A nanobody against a bacterial MPN domain-containing protein

The starting design was a nanobody (VHH) modelled against a bacterial MPN domain-containing protein.

Target sequence: MLSLERRYVDEVIAHAREDAPNECCGIIAGRDGRPTQLYRAVNAEASPYRYNVDPKDLLRIYRDLDNHGWDVLAIYHSHTHTEAYPSPTDVSLAAWPEAYYLIVSLADEAKPVLRAFRIQDGRVTEHELQVVDDAGAHLDAAR

Starting design: DVQLQASGGGSVQAGGSLRLSCVASQNISIFLELGWYRQVPGSQRERVALIVKEYTLYAGSVEGRFTISRDNAKNSIYLQMNNLKPEDSAVYYCRALGKNDYWGQGTQVTVSS

The predicted pose of the binder on its target:
């Protein structure tokens, strides 16, 4: 199960809408299964059909994770035309077997759909996404 | 399934050099991330050096002294460690991250003052 405060869900959706029609991507950091920070990343493919996290962004994010003692909780990306499910390309390029893959679909732009998966050894398993209220928490504190 | 075999550890005096090697059982060009980590007993494993595509990242404590490299033809990852200090003493692990997360068995580095 992946639990996210509302602010992370809102930021993933906002990022997906801003980058449309291209796929967006990013990383949600965590500690002990709890989210700590969201990092927007550049999609190095600049494509509406697939994504690739820019290596310079990945290394910048890793340095910040190391400074805080955080890990990669989730990798997220958007589908601008298709359902929130890993494509064959997504599965073949998956590189974080211990992280969640969070996919937001804008196939219906008015009603974004988020689903969480793990992709291990070419196998997709869906996991529950629980959205939690972030009472008193602000995105400014996460900077 | 990928196997990583780390070697090249040993004992050296402070100021000395060592070169670690990590040989993979299959083509390393398929991995997103190749790297070296180290661990002192009782501590968490720390990232030492990393390659992602053409980019590298070093821990601040080793930058300028350590160099990570790869040789795809030999399926090998290297860590050149120069100007070694006693605080560099640890078990060093190579890692290859792709569809799965693979770790070498570790190689001990001991630096005496």
């Amino acid at each position: 199960m992946l639990s996210l405060e509302r602010r992370y869900v809102d930021e993933v959706i906002a990022h997906a809408r801003e980058d449309a029609p291209n796929e967006c991507c990013g990383i949600i950091a965590g500690r002990d299964g709890r989210p700590t920070q969201l990092y927007r990343a550049v999609n190095a493919e600049a494509s509406p059909y697939r994504y690739n996290v820019d290596p310079k962004d990945l290394l910048r994010i890793y340095r910040d994770l190391d400074n805080h003692g955080w890990d990669v909780l989730a990798i997220y990306h958007s589908h601008t035309h298709t359902e929130a499910y890993p494509s064959p390309t997504d599965v073949s390029l998956a590189a974080w077997p211990e992280a969640y893959y969070l996919i937001v679909s804008l196939a219906d732009e008015a009603k974004p759909v988020l689903r969480a998966f793990r992709i291990q050894d070419g196998r997709v398993t869906e996991h529950e996404l629980q959205v939690v209220d972030d009472a008193g928490a602000h995105l400014d504190a996460a900077r | 399934d990928v196997q990583l075999q780390a070697s090249g550890g040993g004992s050296v005096q402070a100021g000395g050099s060592l070169r670690l090697s990590c040989v993979a059982s299959q083509n390393i060009s398929i991995f997103l991330e190749l790297g070296w980590y180290r661990q002192v007993p009782g501590s968490q494993r720390e990232r030492v050096a990393l390659i992602v595509k053409e980019y590298t990242l070093y821990a601040g404590s080793v930058e300028g002294r350590f160099t990570i490299s790869r040789d795809n033809a030999k399926n090998s990852i290297y860590l050149q460690m120069n100007n070694l200090k006693p605080e560099d003493s640890a078990v060093y692990y190579c890692r290859a991250l792709g569809k799965n997360d693979y770790w070498g068995q570790g190689t001990q580095v001991t630096v005496s003052s």

Residues are numbered sequentially along each chain, not by an antibody scheme. Structures and outcomes were all computed, with each mutation's effect inferred from how a prediction model rated the interface.

The binder's CDR2 lay along a target helix, with L50, V52, K53, Y55 and L57 covering the target's P55, K56, L58, L59, Y62 and R63. Binder E33 hydrogen-bonded to target Y62, and framework R47 formed a salt bridge with target D66. Binder L32 bridged target L58 and the loop residues A95 and W96, while L97 in CDR3 rested on target A95. This design was the first reference, the running best against which each round was compared.

Round 1. L57T in CDR2 made a much poorer predicted binder. The leucine had lain against target L59 and R63, and the variant could not be placed with confidence. Threonine is shorter and more polar, so it probably could not cover that stretch of the helix.

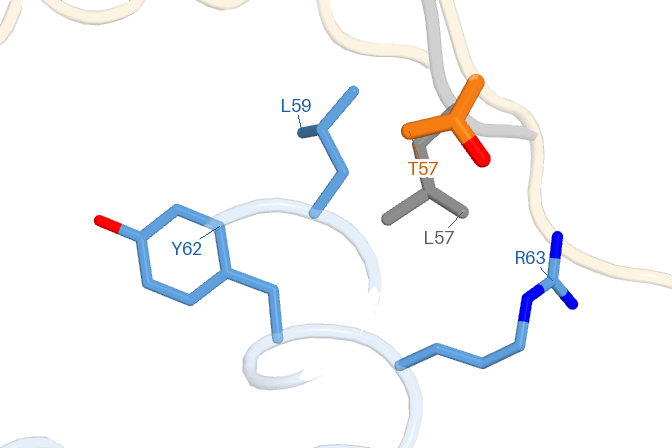
L57T laid onto the earlier pose beside target L59, Y62 and R63, with the old side chain gray, the new one orange and target residues blue. Here and below, any dashes link polar atoms that lie close in one sampled model; some don't hold up in repeat predictions, and the text doesn't count them.

Round 2. Y55E in CDR2 left predicted affinity about the same, and the reference stood. Glutamate touched target P55, K56 and L59 just as tyrosine had, suggesting that its carbon stem could stand in for the ring.

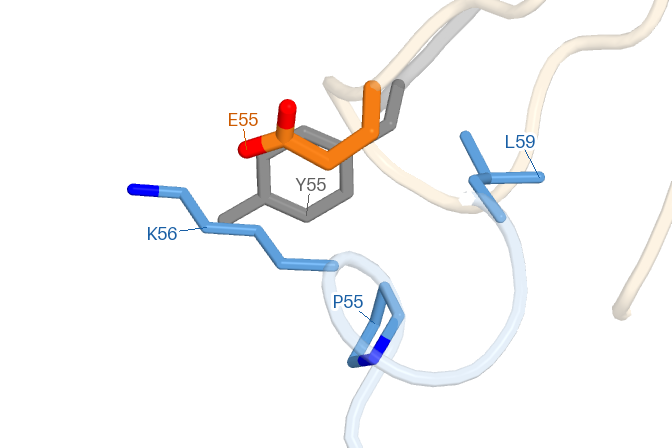
Y55E with target P55, K56 and L59.

Round 3. With L50T, V52E and Y58I in CDR2 and D101E in CDR3, the modelled interface deteriorated sharply, leaving no reliable pose. Binder L50 and V52 had covered target P55, L58, L59 and Y62, whereas Y58 and D101 had only grazed the target. Polar groups on that hydrophobic patch were the likeliest cause, though no mutation was tested alone.

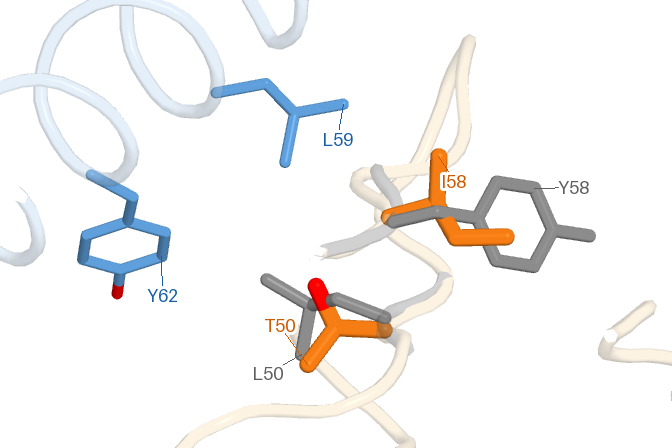
Y58I and L50T laid onto the earlier pose, with target L59 and Y62.

Round 4. L97W and G98L in CDR3 made the design far less likely to bind, by the model. Binder L97 had sat on target A95, and G98 had skimmed target A94 to W96. Two bulkier residues may have crowded this loop, but the prediction was too uncertain to show it.

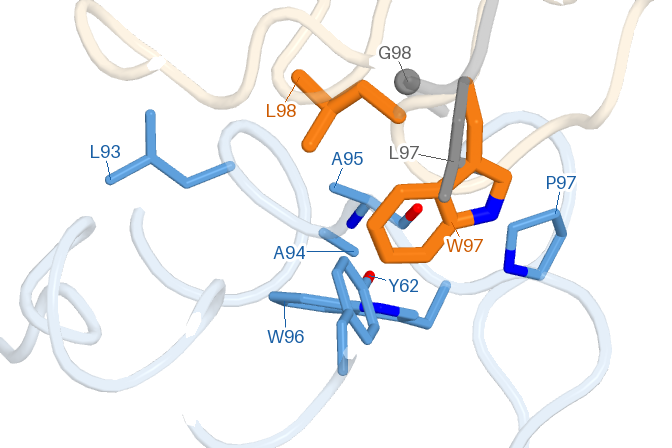
L97W and G98L laid onto the earlier pose, with target Y62 and L93 to P97.

Round 5. L50M in CDR2 and G98P in CDR3 lowered predicted affinity. Methionine kept the leucine's contacts with target L59 and Y62, and proline only brushed target L93 to A95. Binder L57 gained target Y62, but binder L32 lost target A95 and W96. Proline's rigid backbone may have disturbed the fit at that loop, although the methionine could also have contributed.

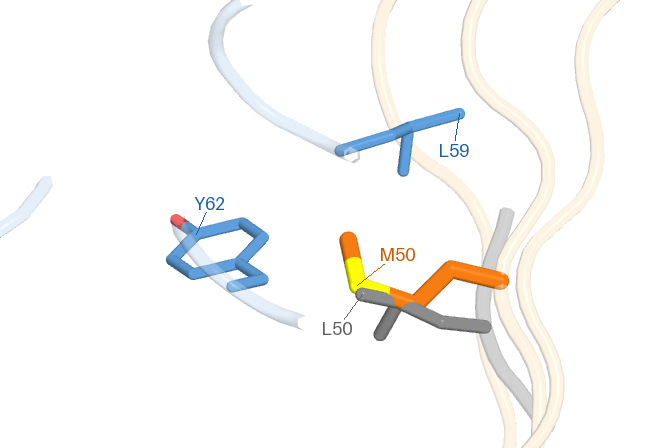
L50M with target L59 and Y62.

Round 6. Y55D gave a far poorer predicted binder, with no dependable placement. Aspartate carries the same charge as the tolerated glutamate but is one carbon shorter. It probably offered too little nonpolar surface to target P55, K56 and L59.

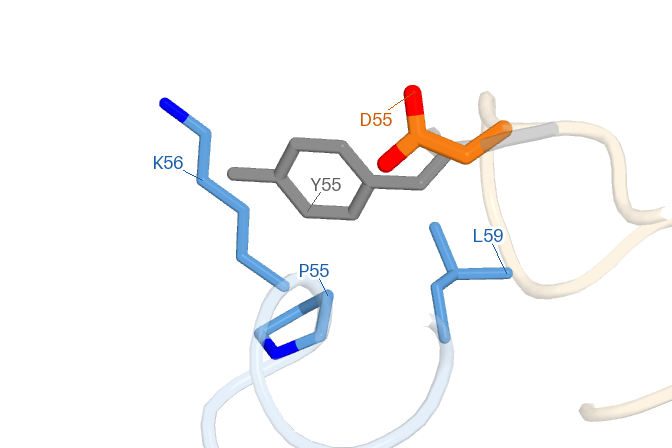
Y55D with target P55, K56 and L59.

Round 7. L32F in CDR1 and Y58V in CDR2 improved the modelled interface, and both entered the reference. Binder V58 formed a backbone hydrogen bond to target R63, which the tyrosine had hardly reached; a smaller side chain may have let the backbone approach. Binder F32 kept target L58 but not A95 or W96. Binder E33 also lost its hydrogen bond to target Y62, V52 lost target L58, and Y55 lost target L59, so the contacts explained the gain only in part.

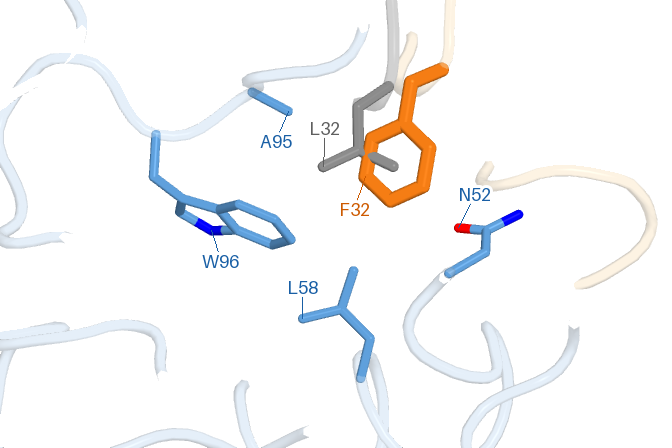
L32F with target N52, L58, A95 and W96.

Round 8. S29L and I30R in CDR1, with L97M and D101S in CDR3, left predicted affinity essentially unchanged and were not kept. Binder positions 29 and 30 had no lasting target contact before or after. Methionine lay on target W96 and P97 instead of A95, and serine grazed target P97 and E98. Binder E33 regained its hydrogen bond to target Y62, and R47 added packing on target D66, without net benefit.

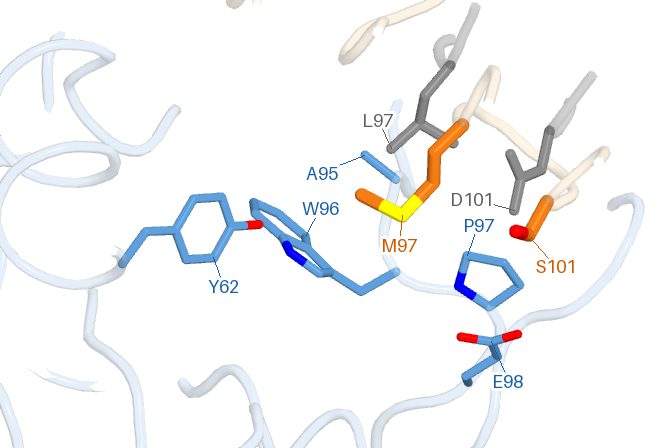
L97M and D101S with target Y62 and A95 to E98.

Round 9. With Y55I, the design was much less likely to bind, by the model. Tyrosine had rested on target P55 and K56, and the variant found no convincing pose. Isoleucine branches next to the backbone and has limited reach, so shape seemed to matter more here than hydrophobicity.

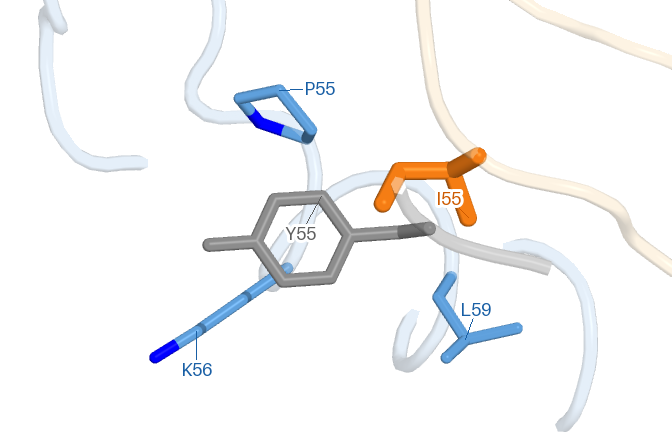
Y55I with target P55, K56 and L59.

Round 10. E33Q, Y55E, N100S and D101S, spread over all three CDRs, made a better predicted binder and became the reference. Binder Q33 hydrogen-bonded to and packed against target Y62, which E33 had only grazed in the previous reference. A neutral amide is cheaper to bury than a carboxylate, which may have helped. Binder E55 kept target P55 and K56, while S100 lightly touched target P97 and D121, and S101 target P97 and E98. Binder R95 gained a salt bridge with target E98, V52 recovered target L58, and L97 shifted from target A95 to P97. Removing the charge of binder D101 might have eased the approach to target E98, but no single mutation could be credited.

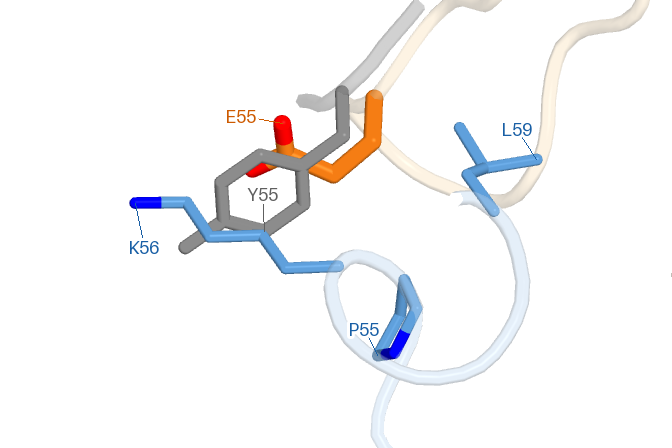
Y55E with target P55, K56 and L59.

Round 11. R95E in CDR3 lowered predicted affinity. The salt bridge with target E98 vanished, and the glutamate made no steady contact, plausibly because the like charges repelled. Binder L97 regained target A95, but binder K99 lost a backbone-to-backbone hydrogen bond with target D121.

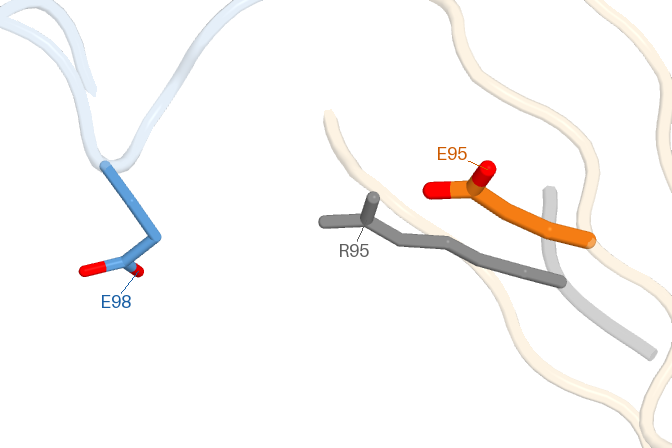
R95E with target E98.

Round 12. Under F32Y in CDR1 and L97A, G98M and S101G in CDR3, the modelled interface deteriorated greatly. Binder F32 had by then been touching target L58, A95 and W96; tyrosine dropped A95 and hydrogen-bonded to the backbone of target V53. Binder M98 packed on target L93 and made a backbone hydrogen bond with target A95. However, alanine gave up the leucine's hold on target P97, G101 lost its slight contact with target E98, Q33 stopped packing on target Y62, and K99 lost its bond to target D121. These losses apparently outweighed the new hydrogen bonds.

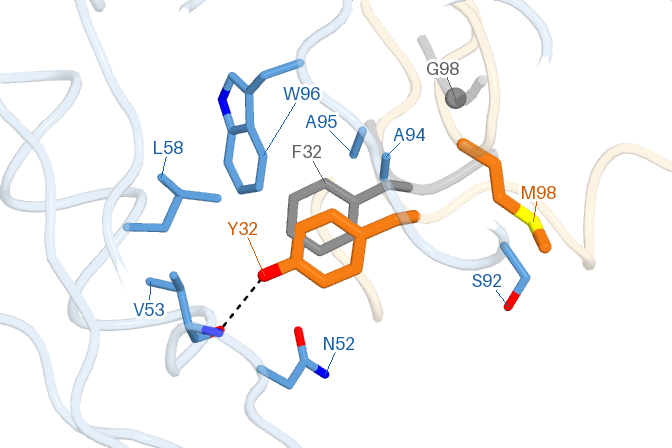
F32Y and G98M with target N52, V53, L58, S92 and A94 to W96.

Round 13. L57R and L97I produced a much poorer predicted binder whose position on the target was uncertain. The two leucines had covered target L59 and R63, and target P97, respectively. Arginine would have put a positive charge beside target R63, a plausible penalty, though the isoleucine could not be ruled out.

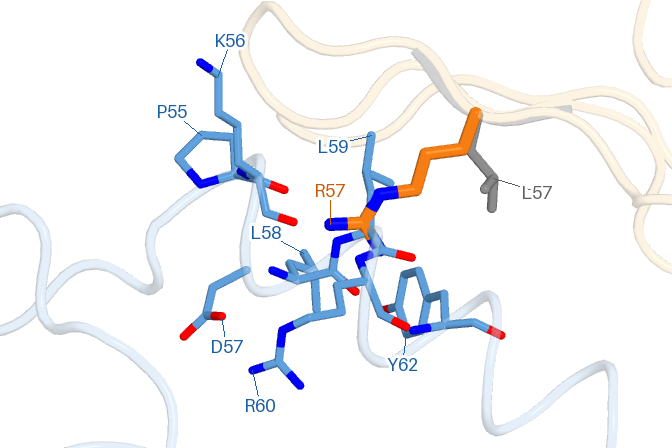
L57R laid onto the earlier pose, with target P55 to R60 and Y62.

Round 14. L97M alone raised predicted affinity and was carried into the reference. Leucine had lain on target P97, whereas methionine covered both W96 and P97, probably because its longer, flexible chain could follow the two rings. The same mutation had brought no net gain in round 8, where its companions and background differed.

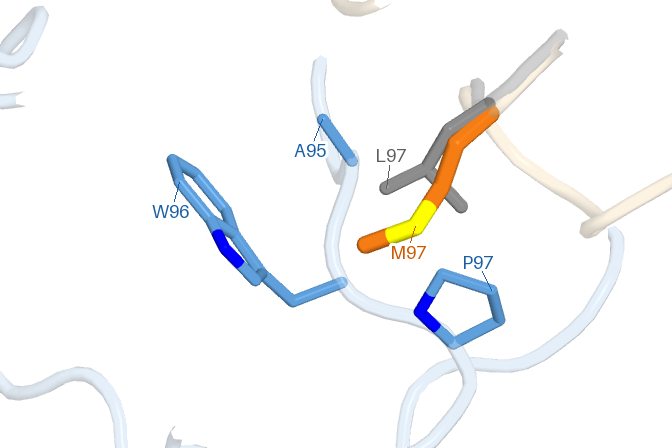
L97M with target A95, W96 and P97.

Round 15. Q33E and E55Y, both returns to starting residues, made binding far less likely, by the model. Binder E33 kept the hydrogen bond to target Y62 but lost the packing, and Y55 touched target P55, K56 and L59 as glutamate had. Binder M97 gained target A95, while the backbone bonds from binder V58 to target R63 and binder K99 to target D121 disappeared. Since the exchange at 55 had been neutral in round 2, position 33 was the stronger suspect, though it was not isolated.

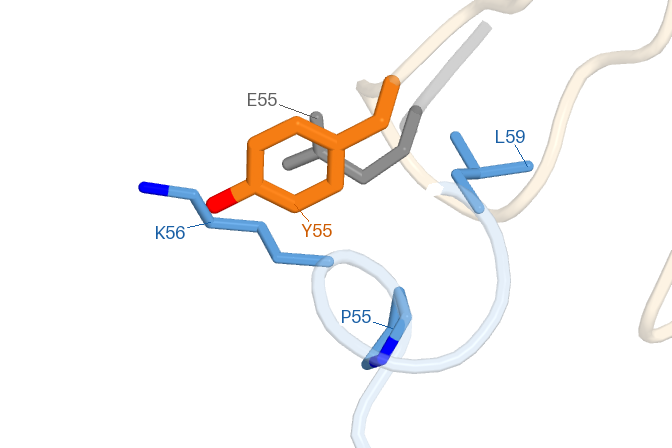
E55Y with target P55, K56 and L59.

Round 16. With V52A and V58Y in CDR2, predicted affinity was much lower and no trustworthy pose emerged. Binder V52 had nestled against target P55, L58 and L59, which alanine was probably too small to cover. Restoring tyrosine at 58 may also have cost the backbone bond to target R63.

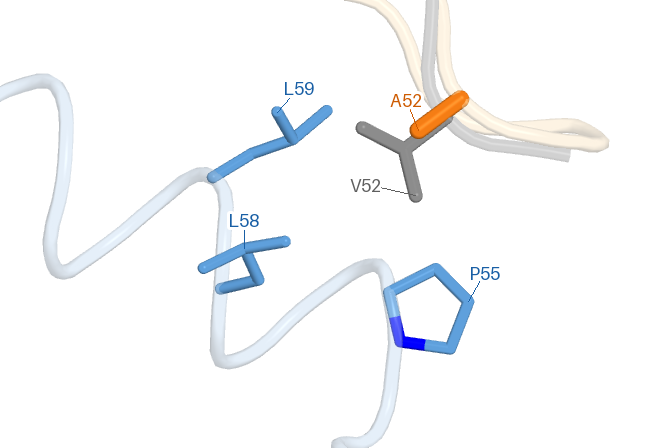
V52A laid onto the earlier pose, with target P55, L58 and L59.

The best design was that of round 14, carrying L32F, E33Q, Y55E, Y58V, L97M, N100S and D101S. It was a far better predicted binder than the start, with a confidently modelled interface.

Final design: DVQLQASGGGSVQAGGSLRLSCVASQNISIFFQLGWYRQVPGSQRERVALIVKEETLVAGSVEGRFTISRDNAKNSIYLQMNNLKPEDSAVYYCRAMGKSSYWGQGTQVTVSS

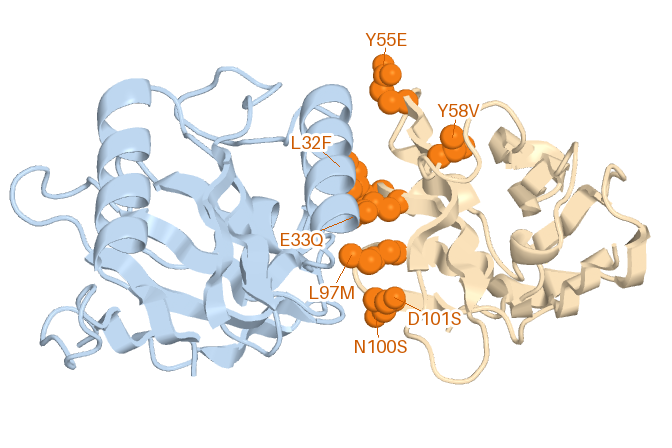
The whole final complex, with the target pale blue, the binder pale orange and side chains that differ from the start as orange spheres.

On the target helix, the predictions favored nonpolar cover for P55, L58, L59 and Y62, supplied by binder F32, L50, V52 and L57. Around that core they favored binder Q33 against target Y62, R47 paired with target D66, and V58 with its backbone bonded to target R63. Binder position 55 accepted glutamate or tyrosine, but not aspartate or isoleucine. On the target's loops, they favored methionine at binder 97 over W96 and P97, arginine at binder 95 opposite E98, and a CDR3 that kept the K99 backbone bond to D121.

The predictions argued against threonine at binder 57 and glutamate at binder 95. From combined mutations only, they also cautioned against small or polar residues at binder 50 and 52, arginine at 57, a return to glutamate at 33, and replacing G98.